Client: My target is a tail assembly chaperone from Rothia: MTKKVAAEPVVDLPEFTELDGHDLLIAPWELKTGQRTRLAGRLNVIRQLSEKHGEDSLEAMDGIADLLDFVSEHYATDPGAWEDWARDKQLDALVTLVGAYMQASGKSQPSSNQR

My starting design is a 94-residue helical minibinder: DEEVEKALRKIRRLLRIIYVGILEMYLDFAENGNSEEIVRAFRRFLRRLRRAIRRFYRAVRNGASAEELERHEREFYRLLREFRRLKRAARESQ

Co-folded model of the target and the binder:
Amino acid sequence: MTKKVAAEPVVDLPEFTELDGHDLLIAPWELKTGQRTRLAGRLNVIRQLSEKHGEDSLEAMDGIADLLDFVSEHYATDPGAWEDWARDKQLDALVTLVGAYMQASGKSQPSSNQR
Amino acid sequence: DEEVEKALRKIRRLLRIIYVGILEMYLDFAENGNSEEIVRAFRRFLRRLRRAIRRFYRAVRNGASAEELERHEREFYRLLREFRRLKRAARESQ
């Protein structure tokens, strides 16, 4: 069975670079370990709030708001442009973009030879 | 009007659960990896969710009745059930 062993997945999660807004953030493969760890930590806080207060809790939603503020402050190349773009987006687009961003931050630079 | 607000509150509650769940899913994938099957199912869910949210947003903008909003609520409830099954499947595949 030699179907696929290579790490060239085009069927991964929604590719970060295909999502609207991706170019407003520091390239995820350029993040230092501490920056990635802090981002993952913010997602983990949301998981903990959900477990403690309920998956429908306002506390977990406050965690999402805090995450988006944190992204704007520390990961946006131009926080003003980020906020202008984000203002009229539905929250599903924002959480998907940030989730994909965190996922992409654990990987090497997207292979330009692959495309 | 009161019935409209009641329907809106129910829908917003379902969406809160889904938004938190999406971030939890990404965190789980980062921590534990994922299979192609689970990834495809999650992509399908996200596409269906986005369409459902756009339809809901349009309906609200156009002054949807409580009855119309209740149909949207049922759609989000079905999406949430599907998402919970997907999360369970992802944990079991690890």
């Amino acid at each position: 069975m030699t179907k696929k062993v290579a790490a060239e997945p085009v069927v991964d999660l929604p590719e970060f670079t295909e999502l609207d807004g991706h170019d407003l953030l520091i390239a995820p493969w350029e993040l230092k370990t501490g920056q990635r760890t802090r981002l993952a930590g913010r997602l983990n806080v949301i998981r903990q709030l959900s477990e403690k207060h309920g998956e429908d809790s306002l506390e977990a939603m406050d965690g999402i708001a805090d995450l988006l503020d944190f992204v704007s402050e520390h990961y946006a190349t131009d926080p003003g442009a980020w906020e202008d773009w984000a203002r009229d987006k539905q929250l599903d687009a924002l959480v998907t973009l940030v989730g994909a961003y965190m996922q992409a931050s654990g990987k090497s630079q997207p292979s330009s030879n692959q495309r | 009007d009161e019935e409209v607000e009641k329907a809106l509150r129910k829908i917003r509650r379902l969406l809160r659960i889904i938004y938190v769940g999406i971030l939890e899913m990404y965190l789980d994938f980062a921590e534990n990896g994922n299979s192609e099957e689970i990834v495809r199912a999650f992509r399908r869910f996200l596409r269906r969710l986005r369409r459902a949210i756009r339809r809901f947003y349009r309906a609200v903008r156009n002054g949807a009745s409580a009855e119309e909003l209740e149909r949207h609520e049922r759609e989000f409830y079905r999406l949430l059930r599907e998402f919970r099954r997907l999360k369970r499947a992802a944990r079991e595949s690890q």

Where does it sit?

Consultant: Its first helix lies against the target's helices, on a nonpolar patch bordered by charges, and its second reaches the target loop from Val10 to Pro14. Every structure and binding effect here comes from computation, not measurement.

Client: The first candidate is V20M+E31D+E36R+L49Y. How does it fare?

Consultant: Binder Val20 lightly contacts target Ile46 and Ile64, while Glu31, Glu36 and Leu49 meet target Arg47, Val11 and, faintly, Asp92. Predicted affinity is far lower, with no reliable binding arrangement. Methionine may crowd the interface, but the replacements cannot be judged separately.

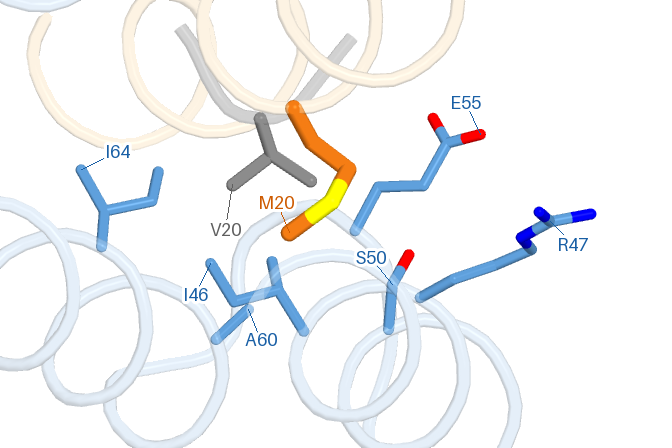
V20M near target Ile46, Ser50 and Ile64, with the old side chain gray, the new orange and target residues blue. Dashes in these pictures mark polar contacts in a single prediction; the text counts only contacts that most of the models share.

Client: What about D28N+E31D+F42S?

Consultant: Binder Asp28 and Glu31 form salt bridges with target Arg47, and Phe42 rests against target Leu13. This is predicted to be very harmful, leaving the placement uncertain. It may weaken both charge pairing and nonpolar contact.

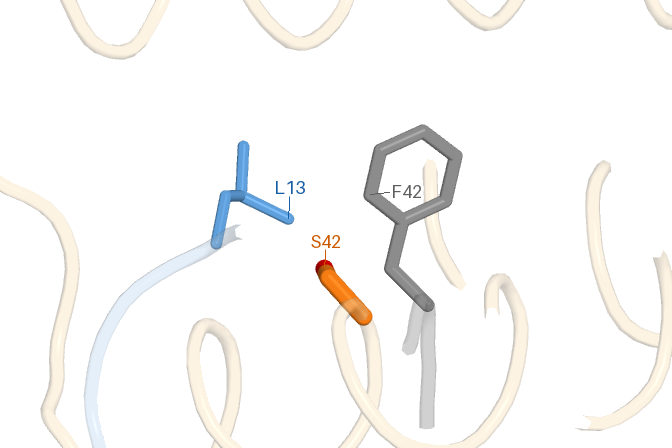
F42S beside target Leu13.

Client: And R16Y+E36Y+L46Y+I53N?

Consultant: Binder Arg16 hydrogen-bonds to the backbone of target Asp56, while Glu36, Leu46 and Ile53 touch target Val11, Pro14 and Asp92. Predicted affinity is much lower, and no convincing complex emerges, perhaps because several footholds change together.

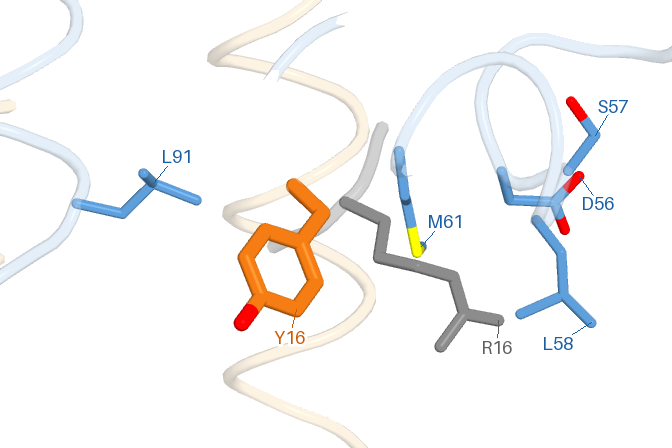
R16Y near target Asp56, Leu58 and Met61.

Client: What does Y19L+V20P+L27A+F29V do?

Consultant: Along the first helix, Tyr19 meets target Leu91, Val20 grazes target Ile64, Leu27 meets target Leu43, and Phe29 covers target Leu13. The set is predicted to be severely harmful, with no dependable placement. Proline could distort the helix, while smaller side chains give up packing.

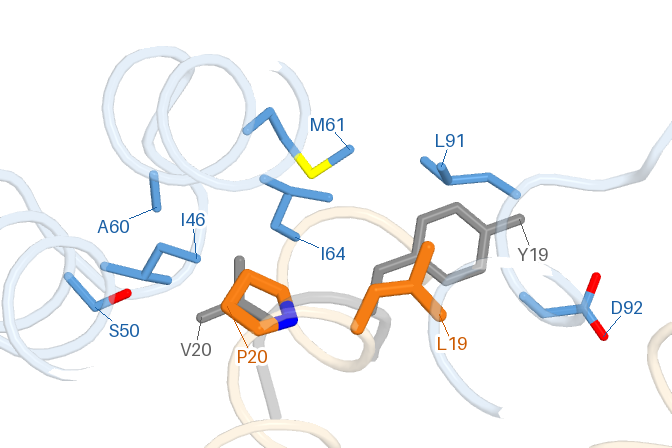
Y19L+V20P near target Ile46, Ile64, Leu91 and Asp92.

Client: How about L49N alone?

Consultant: Leu49, on the binder's second helix, only brushes target Asp92. Predicted affinity is higher, so this becomes the working design. Asn49 has similarly faint contact, but binder Tyr19 gains target Met61. The benefit may be indirect.

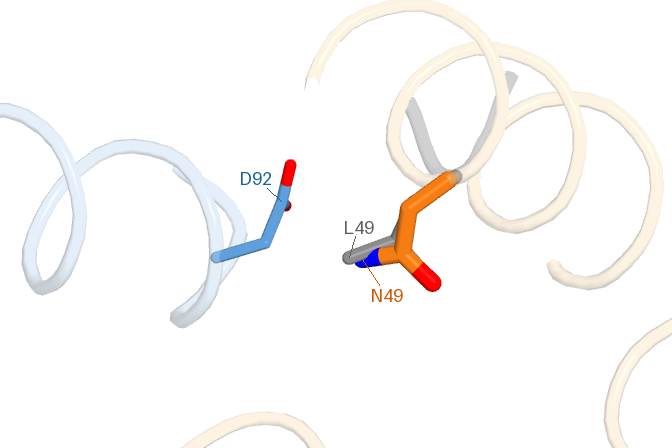
L49N beside target Asp92.

Client: What if L23E is added?

Consultant: Binder Leu23 nestles among target Ile64, Leu67 and Val95. The replacement is predicted to be very harmful, and the binder has no reliable placement. Burying a charge among nonpolar side chains is the likely cost.

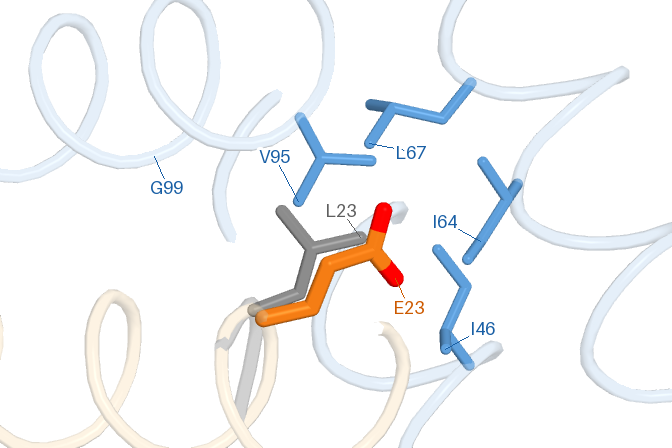
L23E overlaid on the earlier design's pose, near target Ile64, Leu67 and Val95.

Client: And R13Y?

Consultant: Binder Arg13 forms a salt bridge with target Asp56. Predicted affinity is far lower. Tyrosine still touches and hydrogen-bonds to that aspartate, suggesting that the positive charge matters, although binder Tyr19 also loses target Met61.

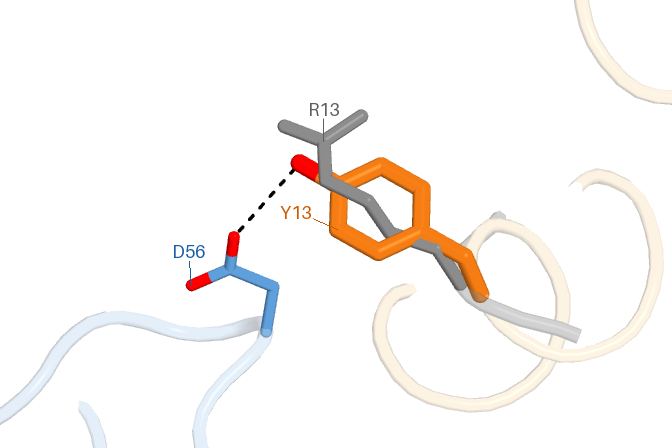
R13Y beside target Asp56.

Client: What happens with Y26F+A30F+K87R?

Consultant: Binder Tyr26 touches target Leu13, Gly99 and Ala100; Ala30 meets target Met102 and Gln103; Lys87 grazes target Glu55. The combination is predicted to be helpful and joins the working design. Phe26 keeps target Gly99 and Ala100, Phe30 spans target Ala40 and Met102, and Arg87 has no lasting contact. The added ring plausibly fills nonpolar space, though its contribution is not isolated.

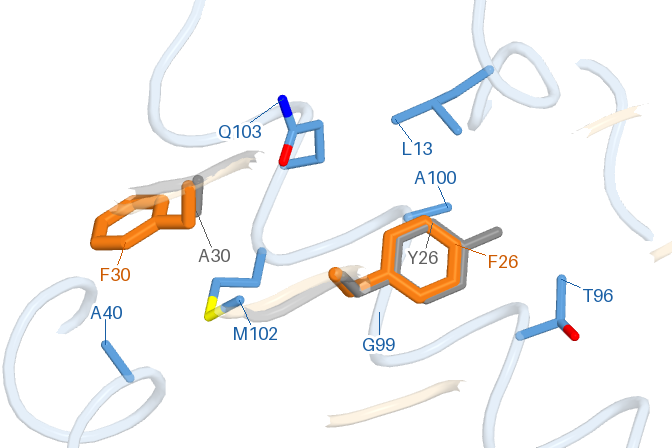
Y26F+A30F near target Ala40, Gly99, Ala100 and Met102.

Client: How does L27I+R40Q+F42Y compare?

Consultant: Binder Leu27 contacts target Ala40, Leu43, Asn44, Arg47 and Met102; Arg40 brushes target Val11; Phe42 meets target Leu13. This is predicted to be harmless but no improvement, so it is not kept. Ile27 retains only target Leu43 and Arg47, Gln40 disengages, and Tyr42 keeps its partner. New contacts from binder Met25 and Phe26 may compensate.

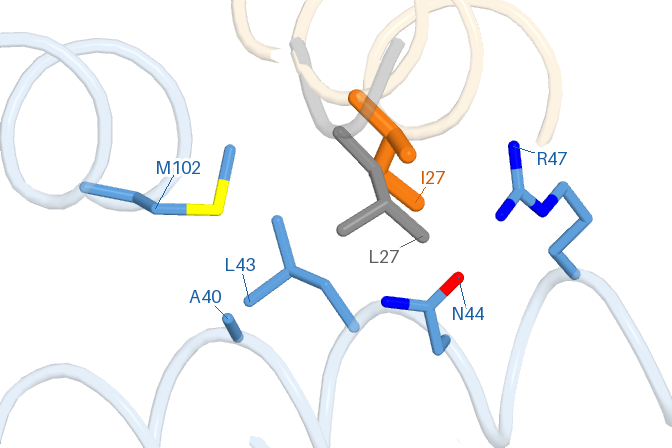
L27I near target Leu43, Asn44 and Arg47.

Client: What about E24S?

Consultant: Binder Glu24 lies against target Arg47. Predicted affinity is lower. Serine hardly reaches the arginine, so length, negative charge or both probably matter here.

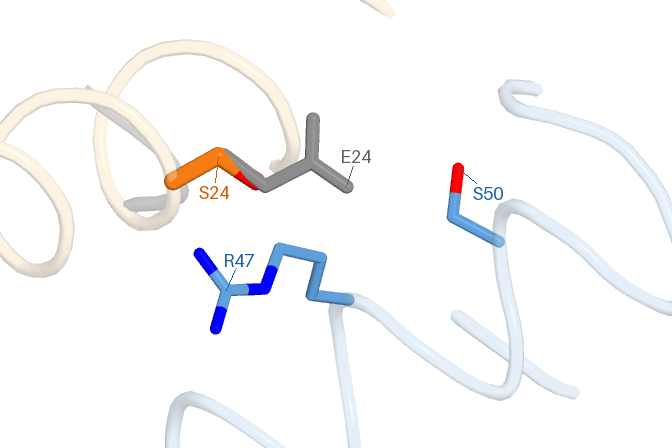
E24S near target Arg47 and Ser50.

Client: And L23F+E31M+Y57R?

Consultant: Binder Leu23 occupies the nonpolar patch, Glu31 pairs with target Arg47, and Tyr57 touches target Gln90. The candidate is predicted to be very harmful. Phe23 adds target Ile46 and Val98, and Arg57 bridges to target Asp92, but Met31 has no stable partner. Crowding or the lost salt bridge may outweigh the extra contacts.

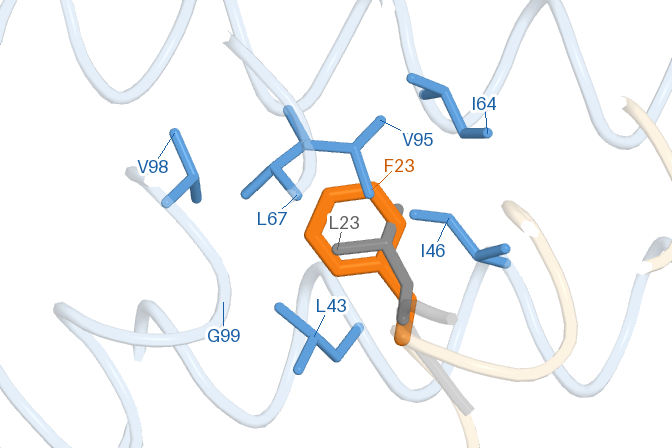
L23F among target Ile46, Ile64, Leu67, Val95 and Val98.

Client: What does F29H+R43A+E73A+L86I give?

Consultant: Binder Phe29 touches target Leu13, and Arg43 engages target Glu18 and the Asp12 backbone. Binder Glu73 and Leu86 have no regular target contact. Predicted affinity is higher, and all four enter the working design. His29 meets target Gln103, Ala43 fits against target Asp12 and Leu13, and Phe26 gains a backbone hydrogen bond with target Gln103. Better seating is plausible, but no single replacement can be credited.

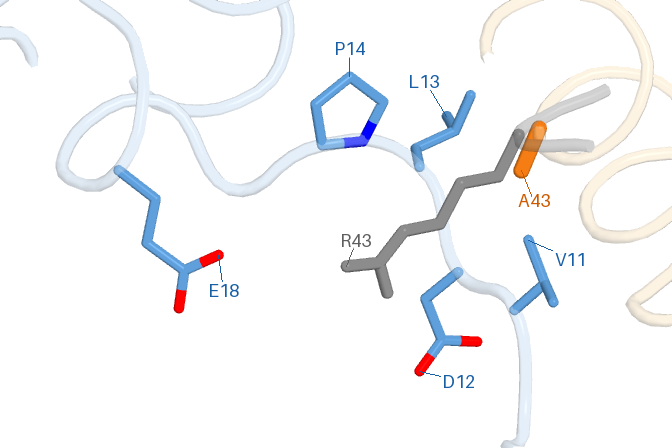
R43A near target Asp12, Leu13 and Glu18.

Client: How about V20F+F42I+R50K+I53R?

Consultant: Binder Val20 skims target Ile46, Ala60 and Ile64, Phe42 meets target Leu13, and Ile53 and, faintly, Arg50 touch target Asp92. Predicted affinity is far lower, without a trustworthy complex. As with methionine earlier, position 20 may lack room, though neither replacement comes alone.

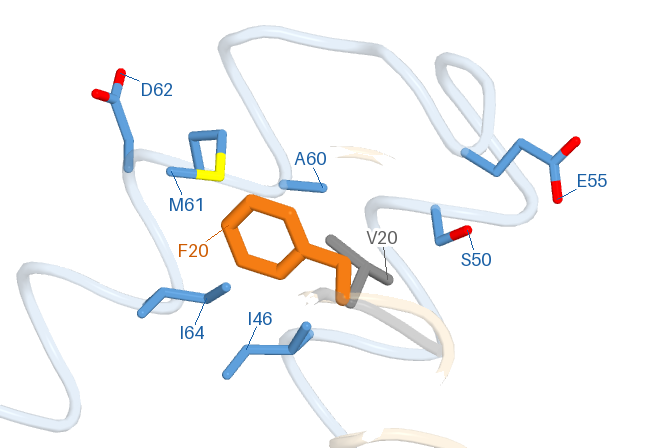
V20F overlaid on the earlier design's pose, near target Ile46, Ala60 and Ile64.

Client: And Y57F?

Consultant: Binder Tyr57 leans on target Gln90. The replacement is predicted to be harmless, with no clear gain, and is not kept. Phenylalanine preserves the contact, suggesting that the hydroxyl is dispensable.

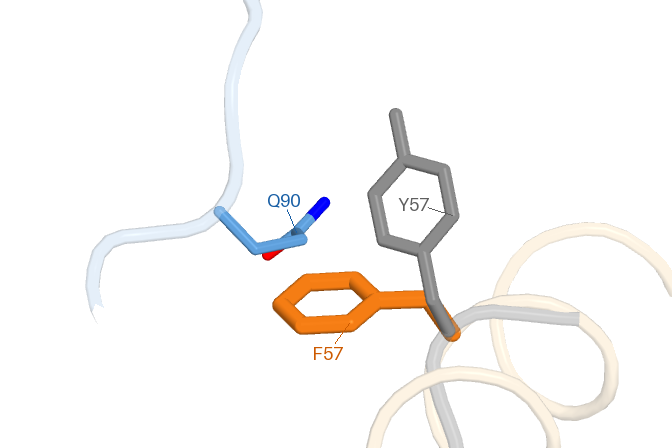
Y57F beside target Gln90.

Client: What about R13G+I22L+E31Y+I53V?

Consultant: Binder Arg13 and Glu31 pair with target Asp56 and Arg47, while Ile22 and Ile53 touch target Val95 and Asp92. This is predicted to be harmful. Leu22 and Val53 keep those partners, but Gly13 and Tyr31 scarcely reach the target. Losing both salt bridges is the likely cause.

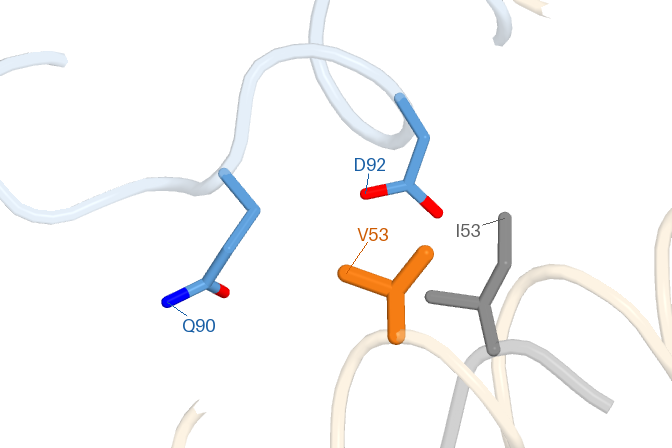
I53V near target Gln90 and Asp92.

Client: How does I22V+F26L+E31R+A43I fare?

Consultant: Binder Ile22 meets target Val95, Phe26 covers target Gly99, Glu31 pairs with target Arg47, and Ala43 adjoins target Asp12. Predicted affinity is much lower, and the placement is unresolved. Arg31 could repel target Arg47, while the smaller residues at 22 and 26 may loosen packing.

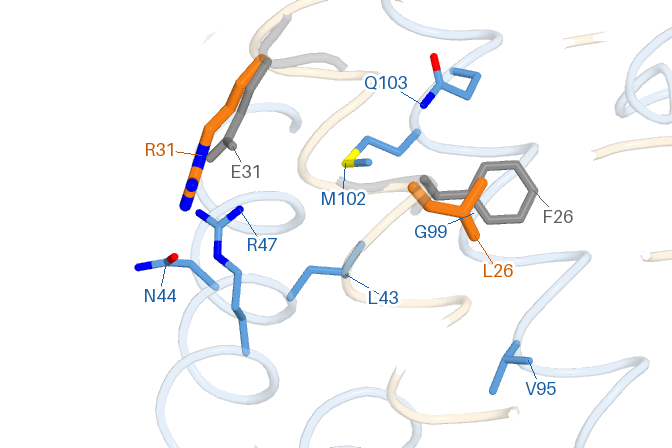
F26L+E31R overlaid on the earlier design's pose, near target Arg47, Gly99 and Gln103.

Client: And R13L+L27K+F30Y+Y57D?

Consultant: Binder Arg13 pairs with target Asp56, Leu27 and Phe30 share target Ala40, and Tyr57 meets target Gln90. Together these replacements are predicted to be very harmful. Tyr30 and Asp57 make hydrogen bonds, but Leu13 cannot form a salt bridge, and Lys27 puts positive charge beside target Arg47, which loses binder Glu31. Poorer charge matching probably contributes.

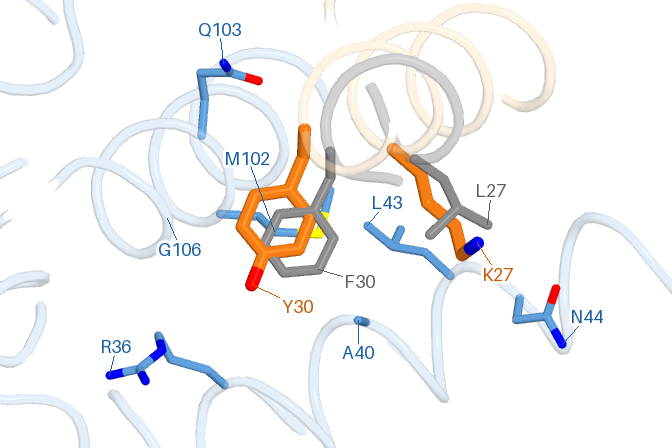
L27K+F30Y near target Leu43, Asn44, Met102 and Gln103.

Client: What happens with Y19H+A43Y+R44M+I53K?

Consultant: Binder Tyr19 contacts target Met61, Leu91 and Asp92; Ala43 and Arg44 meet the target's Val11 to Leu13 stretch; Ile53 touches target Asp92. Predicted affinity is far lower. His19 loses target Met61, Tyr43 shifts toward target Pro14, and Met44 disengages. Disturbed packing may outweigh the new salt bridge from Lys53 to target Asp92.

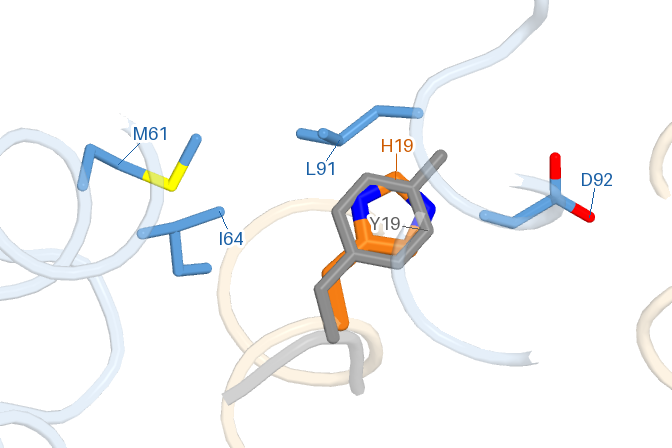
Y19H near target Met61, Leu91 and Asp92.

Client: Which design is best overall?

Consultant: The one carrying Y26F+F29H+A30F+R43A+L49N+E73A+L86I+K87R, with a confidently modelled interface and far higher predicted affinity than the start: DEEVEKALRKIRRLLRIIYVGILEMFLDHFENGNSEEIVRAFARFLRRNRRAIRRFYRAVRNGASAEELERHAREFYRLLREFRRIRRAARESQ

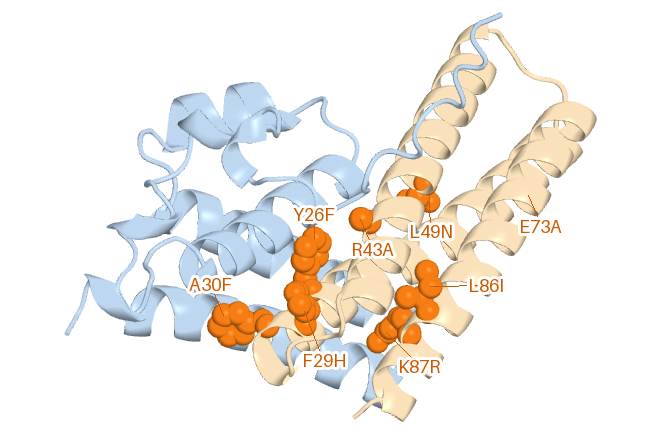
The final complex, with the target pale blue, the binder pale orange and side chains that differ from the start as orange spheres.

Client: What does this target want from a binder?

Consultant: The predictions favor a first helix with a largely nonpolar face: Tyr19 against target Met61 and Leu91, Ile22 and Leu23 around target Val95, Leu27 against target Leu43, and rings at 26 and 30 over target Gly99 and Met102. Complementary charges flank it, with binder Arg13 at target Asp56, and binder Glu24 and Glu31 at target Arg47. On the second helix, they favor Asn49, accommodate a small Ala43, and accept phenylalanine or tyrosine at 42 and 57.

Single replacements argue against burying a charge at binder position 23, neutralizing 13 or trimming 24 to serine. Less certainly, the combinations argue against bulk or proline at 20, losing glutamate at 31, and placing positive charge beside target Arg47.